# A nanobody at an arginine on a response regulator helix

An arginine projects from a helix of the target, a response regulator transcription factor from Streptomyces cyaneofuscatus. Like the lysine beside it, it offers both a positive charge and a long hydrocarbon stem.

Target sequence, possibly a single domain: MTNGSPVEGQGDREIPDLNLLTKREKEVLSLLPGAKADRLLARQLGISERTLRAHITSIKRKLGYRSRIEVTIAADRHQRGSSHPA

Starting nanobody: QVQLQESGGGLVQAGGSLRLSCAASGSISDFEFVGWYRQAPGKEREQVAGINKGGRTRYADSVKGRFTISRDNDTVYLQMNSLKPEDTAVYYCAALKAGPDDDLPPLEYWGQGTQVTVSS

The two are predicted to dock like this:
């Protein structure tokens, strides 16, 4: 059963459509809660800051968030809800 | 190269409806995301609606309940009901297409825009 459309009220801990992200986008998403400057995140990922920001824009649009802050909060909540075993 | 073309704009009285279309030179189903954006004179461009590859939609608060985004194989639509003068703007469609590999960000494409004017 694959359907994300009726779960709008449960989105605080879940990230709908996470499966639409590329492997690289999932990696970027996981690092956003770390509160690092873009220069440091880009260096950690081995990419330019411009490329990092483009990945963040893509993540925002694919997942339906309006801002990087919303994406970061969602990622943090997801990690807290699922990362206690990981 | 992908080209996007908007159509369906025009002049309409407040309370009326318009349906915008965004046609791609390739299949629209190849895109990871398609969105409608608008820019009124003197204002910044804002996202009005979006639809991702999985079919989930999102709307700006100012248009929820009045606008509906949808798509078929070749075209993305924006049905605009209960139009208000503040909806007057140039409307653009934009799309994200997967890059050559997962390490590269998606490619972004924009249409040329279509004017929507809502008179009181």

All structures and changes in binding described here came from computation, not measurement. Residues are numbered sequentially along each chain, not by an antibody scheme, and replacements always refer to the binder.

## CDR3 and the target's arginines

The first variant, Asp102Asn, changed a CDR3 residue that rested against target Thr22. Carrying it, the binder was predicted to bind better than the starting design. The pose shifted, Asn102 met target Arg24, and framework Tyr37 and Gln47 gained hydrogen bonds to the backbone of target Arg61 and Lys62, while some other contacts lapsed. The gain may have come from this reseating as a whole. The replacement was kept.

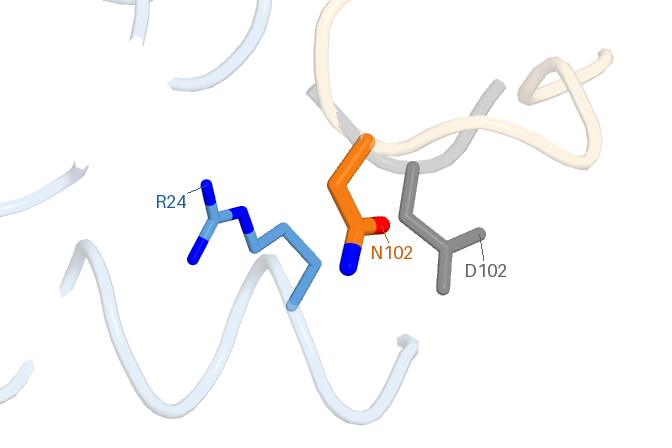
Asp102Asn near target Arg24, with the old binder laid onto the new pose, the old side chain gray, the new one orange and the target blue. These views use one predicted model apiece and draw its polar contacts as dashes; only those that persist from model to model count as bonds in the text.

Glu108Asp shortened a side chain that lay against target Arg61 and formed a salt bridge with it. Following this replacement, predicted binding was far weaker. No reliable pose emerged. Since the charge was preserved, the likely problem was reach.

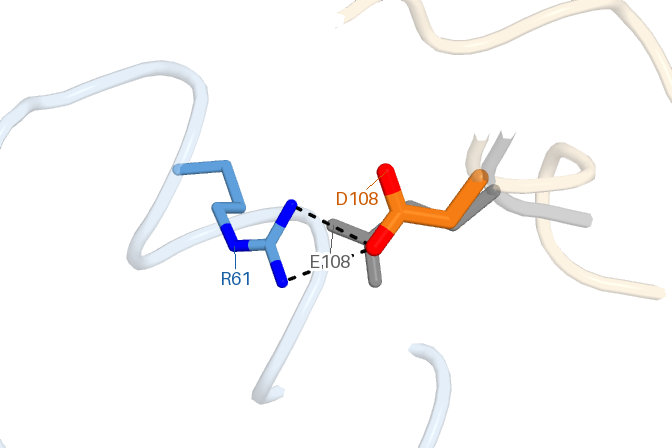
Glu108Asp beside target Arg61.

In Gly54Asn + Pro100Ala + Asn102Gln, only Asn102 had a steady partner, target Arg24. If tested, this variant was expected to come out ahead of the best design so far. Gln102 still met that arginine and the other two positions still lacked steady contacts, leaving the gain unexplained. All three replacements were carried forward.

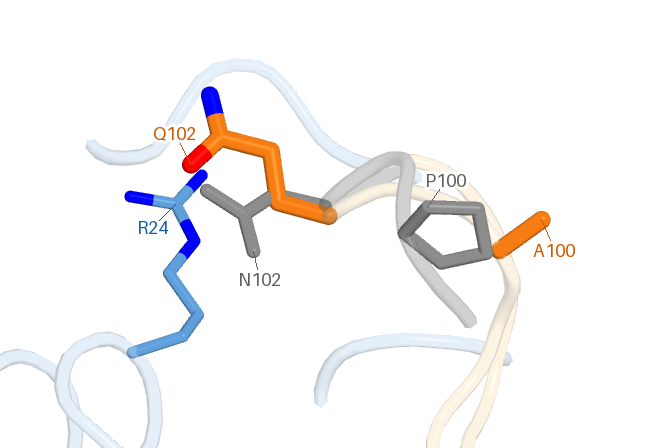
Asn102Gln and Pro100Ala with target Arg24.

Leu104Tyr enlarged a residue that only grazed target Thr51. With it in place, computed binding fell sharply. The tyrosine found no steady partner. Binder Asp103 gained a salt bridge to target Arg24, but Tyr37 and Gln47 lost hydrogen bonds to the target backbone, suggesting that leucine had helped shape the loop and seat the binder.

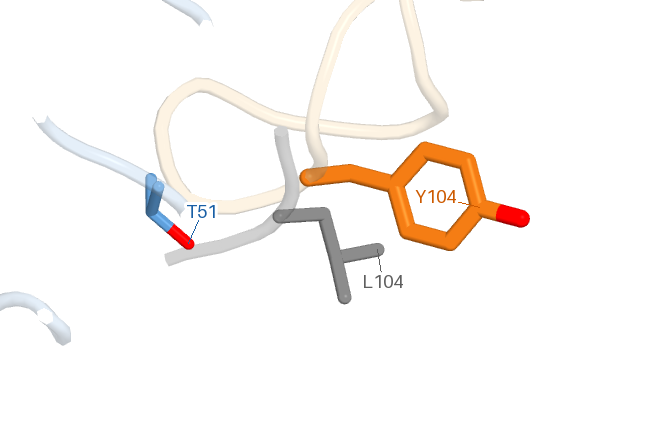
Leu104Tyr near target Thr51.

## CDR1, CDR2 and the surface around target Lys62

Glu32His + Arg58His + Gln102Trp replaced, respectively, a salt bridge partner of target Lys62, a contact with target Leu20 and Leu63, and a contact with target Arg24. Carrying these, the binder was predicted to be greatly impaired. It could not be placed with confidence. The lost charge pair was one possible cause among several.

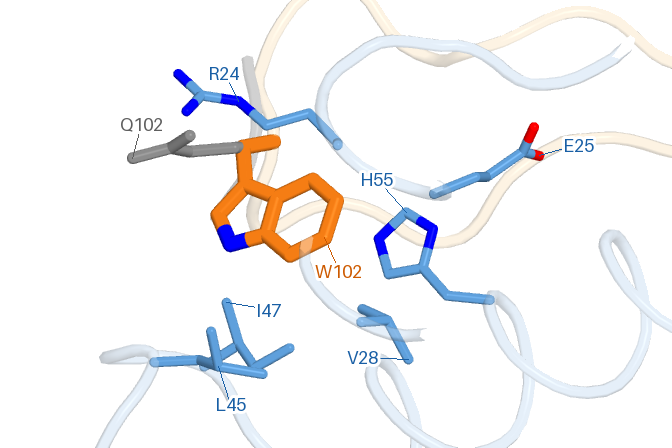
Gln102Trp among target Arg24, Glu25, Ile47 and His55.

Phe33Leu removed a ring that lay against target Lys62. Following this change, the binder was expected to bind much more weakly. Its pose was uncertain, but a flat ring probably covered the lysine's stem better than a branched side chain could.

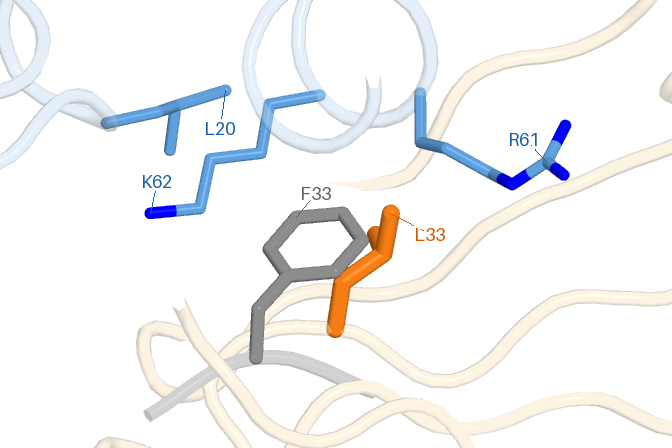
Phe33Leu with target Leu20, Arg61 and Lys62.

Arg56Lys + Pro106His + Glu108Gln altered the salt bridge partners of target Asp17 and Arg61, along with a proline resting on target Ala54 and His55. In a test, it was expected to finish far behind the best design so far. Lys56 and His106 made only glancing contacts, Gln108 offered target Arg61 a neutral hydrogen bond, and binder Glu32 parted from target Lys62. The lost salt bridges plausibly contributed.

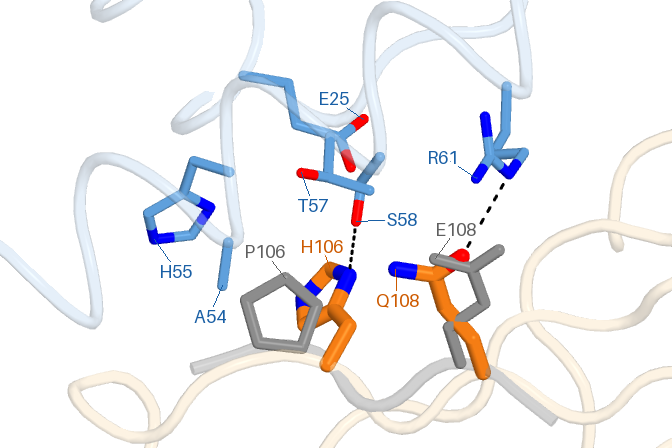
Pro106His and Glu108Gln with target Ala54, His55, Ser58 and Arg61.

Arg56Phe + Arg58Pro + Leu104Met changed the leucine near target Thr51 and both CDR2 arginines, which had bonded to target Asp17 and the backbone of target Leu63. With these in place, modelled binding fell. Phe56 and Pro58 still touched target Asn19 and Leu20, respectively, but packing apparently could not make up for the lost polar bonds.

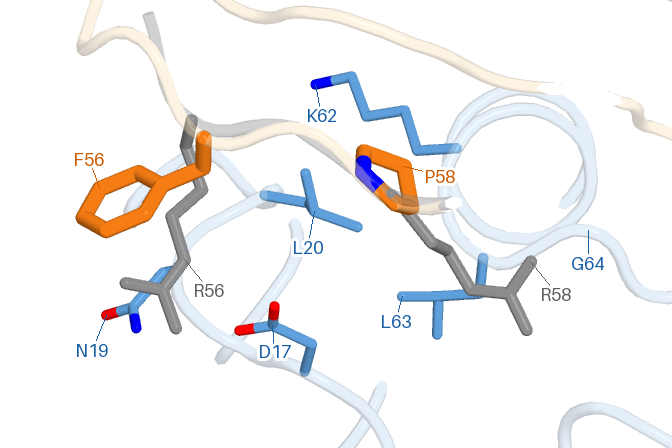
Arg56Phe and Arg58Pro with target Asp17, Asn19, Leu20 and Leu63.

## The side chain facing target Arg61

Arg56Lys + Arg58Glu + Glu108Gly changed the partners of target Asp17, Leu63 and Arg61. Carrying this set, the binder was severely impaired in predicted binding. No dependable pose was found. Reversing a charge in CDR2 and deleting the acid in CDR3 could each have been costly.

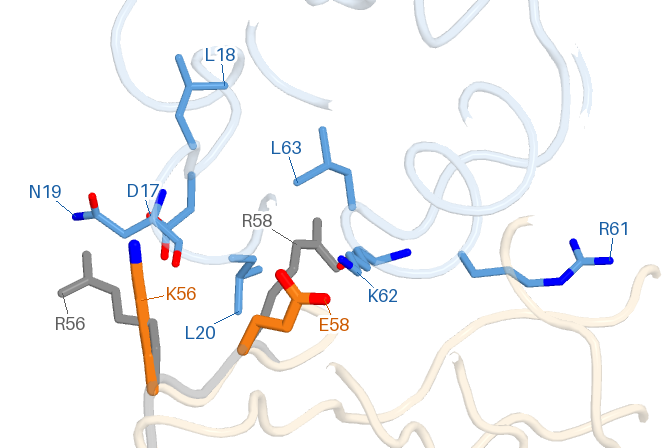
Arg58Glu and Arg56Lys, laid onto the earlier pose, near target Asp17, Leu20 and Leu63.

Thr57Ser + Pro105Tyr + Glu108Lys replaced residues that had brushed target Asp17, leaned on target Thr51 and paired with target Arg61. Following these replacements, computed binding was far weaker. The pose was unresolved, though repulsion between the new lysine and the target arginine was a reasonable suspect.

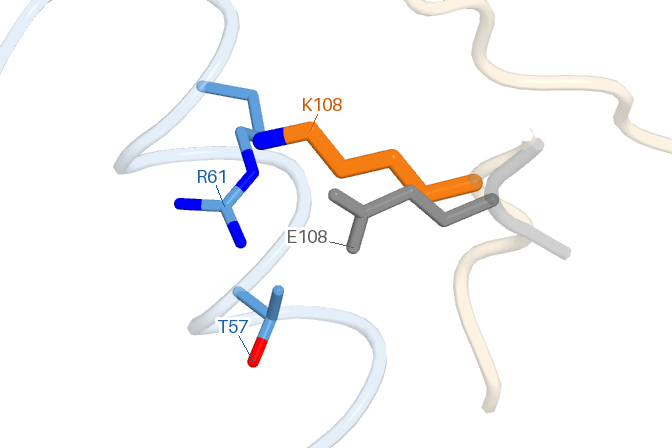
Glu108Lys, laid onto the earlier pose, with target Thr57 and Arg61.

Glu108Tyr exchanged the acid facing target Arg61 for an aromatic ring. If tested, it was expected to trail the best design so far by a wide margin. It gave no trustworthy pose. Rings can stack against arginine, but that evidently did not substitute for a charge pair here.

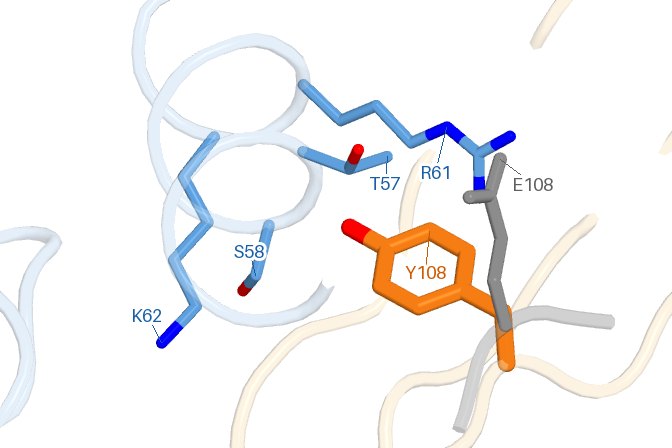
Glu108Tyr with target Thr57, Ser58, Arg61 and Lys62.

Glu108Phe offered the same arginine a ring without the hydroxyl. With it in place, predicted binding dropped steeply. The ring did lie against target Arg61, but the salt bridge was gone and binder Tyr37 no longer packed there. Together with the aspartate result, this suggested a need for both negative charge and length.

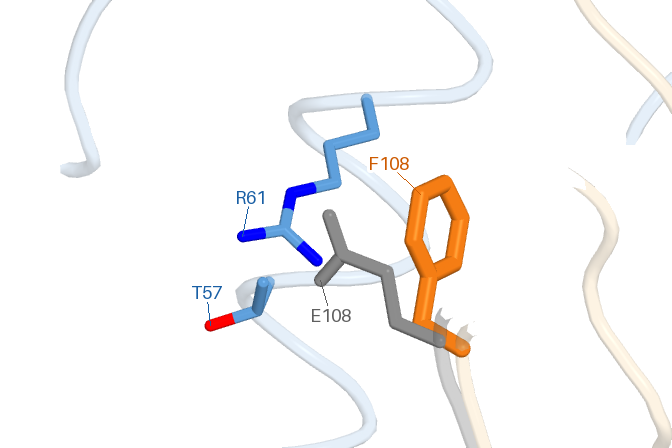
Glu108Phe with target Thr57 and Arg61.

## Packing along the target helix

Glu32Trp + Phe33Tyr + Arg56Leu altered both CDR1 contacts with target Lys62 and the salt bridge partner of target Asp17. Carrying them, the binder was predicted to bind far worse. Its placement was uncertain, and added bulk or lost charges could have been responsible.

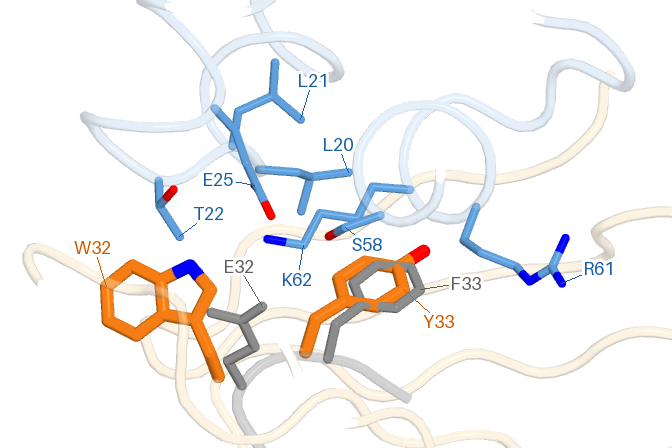
Glu32Trp and Phe33Tyr with target Leu20, Glu25, Arg61 and Lys62.

In Phe33Leu + Leu96Gly + Asp103Asn, the first two residues had flanked target Lys62, Leu96 also touching target Ser58, while the backbone of Asp103 bonded to target Thr51. Following these changes, modelled binding was much weaker. No clear pose resulted. Phe33Leu had done as much alone, so little could be inferred about its companions.

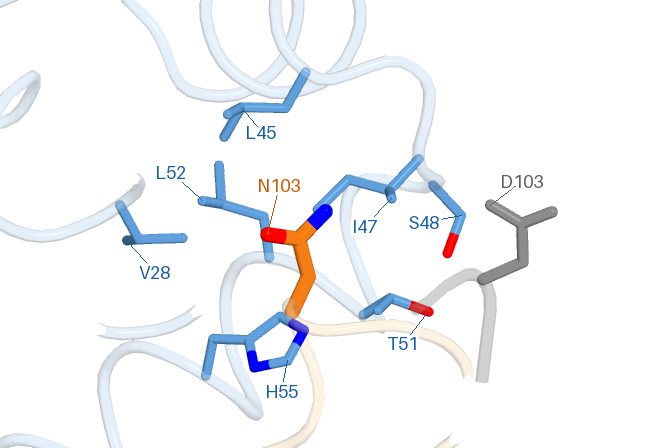
Asp103Asn, laid onto the earlier pose, near target Ile47, Thr51 and His55.

Gln102Asp + Leu104Gly + Pro106Ser changed the CDR3 stretch that ran past target Arg24, Thr51, Ala54 and His55. If tested, it was expected to land far behind the best design so far. All three new residues merely skimmed the target, although binder Asp103 and Pro105 gained contacts. Looser packing and a more flexible loop may have outweighed those gains.

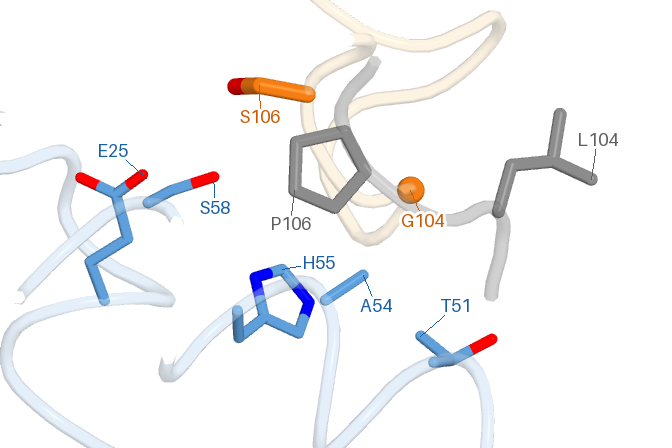
Pro106Ser and Leu104Gly with target Thr51, Ala54, His55 and Ser58.

## The CDR2 edge and the CDR3 prolines

Thr57Gln lengthened a binder residue that lightly touched target Asp17. With it in place, predicted binding stayed about level. Glutamine made the same faint contact, and binder Phe33 picked up target Leu20. The position seemed to contribute little, and the replacement was not kept.

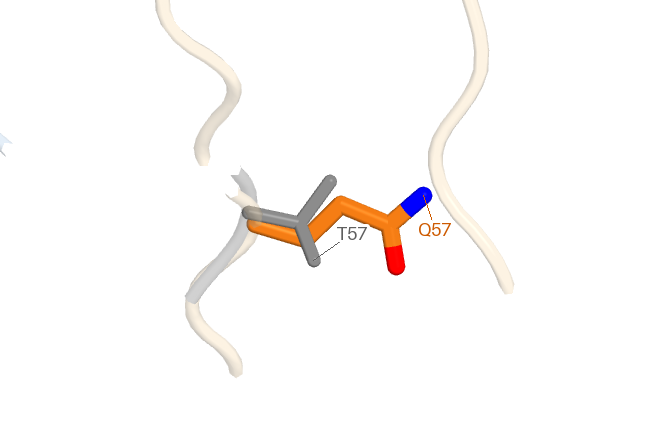
Thr57Gln, with no target residue close enough to be drawn.

Glu32Leu + Asn52Ala + Arg58Met replaced the acid paired with target Lys62 and the side chains that hydrogen-bonded to the backbone of target Asn19 and Leu63. Carrying this trio, the binder was heavily impaired in computed binding. No firm pose was obtained, perhaps because nonpolar side chains could not supply those directional bonds.

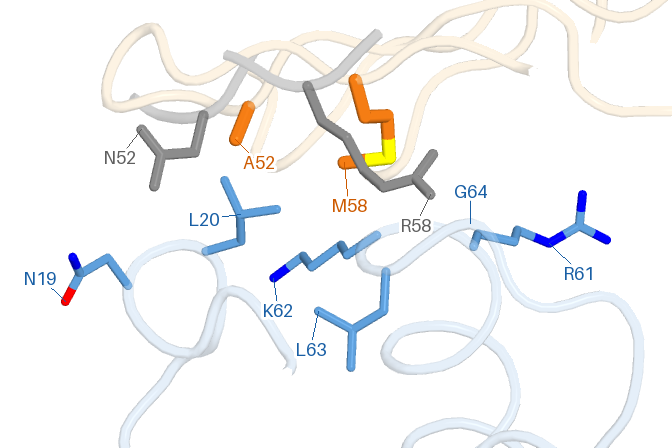
Arg58Met and Asn52Ala with target Asn19, Leu20, Lys62 and Leu63.

Arg56Lys + Leu96Met + Pro106Ala changed the partner of target Asp17 and two residues lying along the helix between target Ala54 and Lys62. Following these replacements, the binder was predicted to bind far more weakly. Met96 kept its contacts and reached target Arg61, which binder Tyr37 ceased to pack against. Lys56 lacked the salt bridge and Ala106 scarcely met the helix, so even these conservative changes seemed to spoil the fit.

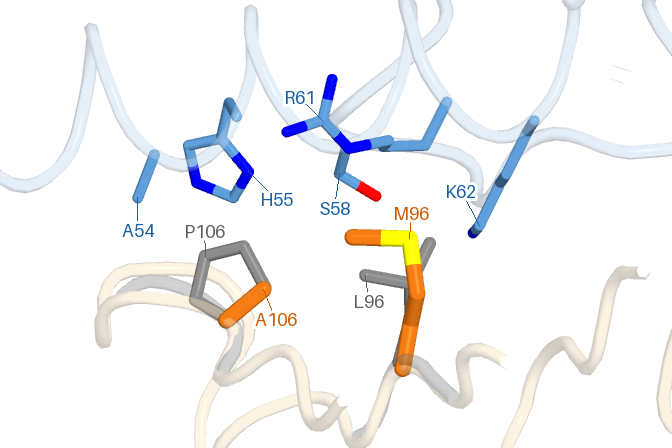
Leu96Met and Pro106Ala with target Ala54, His55, Ser58, Arg61 and Lys62.

Leu104Glu + Pro105Ser + Pro106Thr put polar residues in the segment over target Thr51, Ala54 and His55. If tested, it was expected to fall far short of the best design so far. The pose could not be established. Losing both prolines may have cost the loop its stiffness and its nonpolar face.

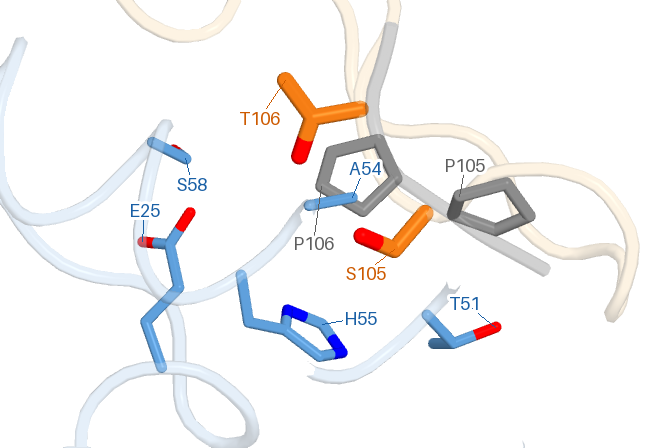
Pro106Thr and Pro105Ser with target Thr51, Ala54, His55 and Ser58.

## The whole interface

The best design overall carried Gly54Asn + Pro100Ala + Asp102Gln, position 102 having passed through asparagine. It was predicted to bind far better than the start, with moderate confidence in the modelled interface.

Final sequence: QVQLQESGGGLVQAGGSLRLSCAASGSISDFEFVGWYRQAPGKEREQVAGINKNGRTRYADSVKGRFTISRDNDTVYLQMNSLKPEDTAVYYCAALKAGADQDLPPLEYWGQGTQVTVSS

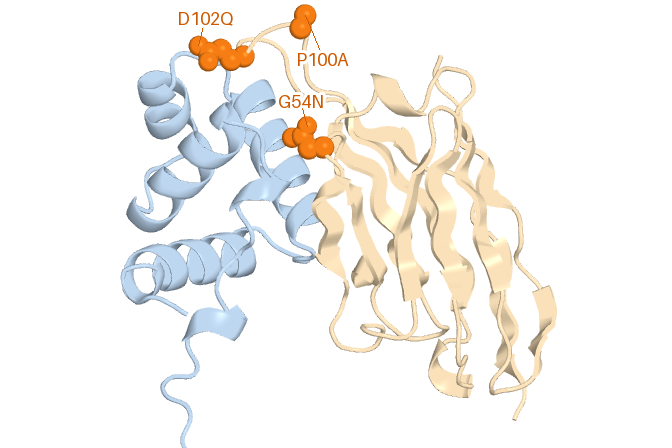
The final complex, with the target pale blue, the binder pale orange and the side chains that differ from the start as orange spheres.

The predictions most clearly favored glutamate at binder position 108, long enough to pair with target Arg61, which framework Tyr37 and Trp110 also flanked. Single replacements likewise supported phenylalanine over leucine at 33, against target Lys62, and leucine over tyrosine at 104. At 102, near target Arg24, a neutral amide was preferred to aspartate.

Combined replacements gave less direct support to binder Glu32 and Arg56 for salt bridges with target Lys62 and Asp17, binder Asn52 and Arg58 for hydrogen bonds to the target backbone, and binder Leu96, Pro105 and Pro106 for packing along the helix. Binder position 57 tolerated glutamine. Overall, the predictions argued against shortening or neutralizing the acid at 108, stripping polar groups from the CDR1 and CDR2 contacts, or loosening the proline pair in CDR3.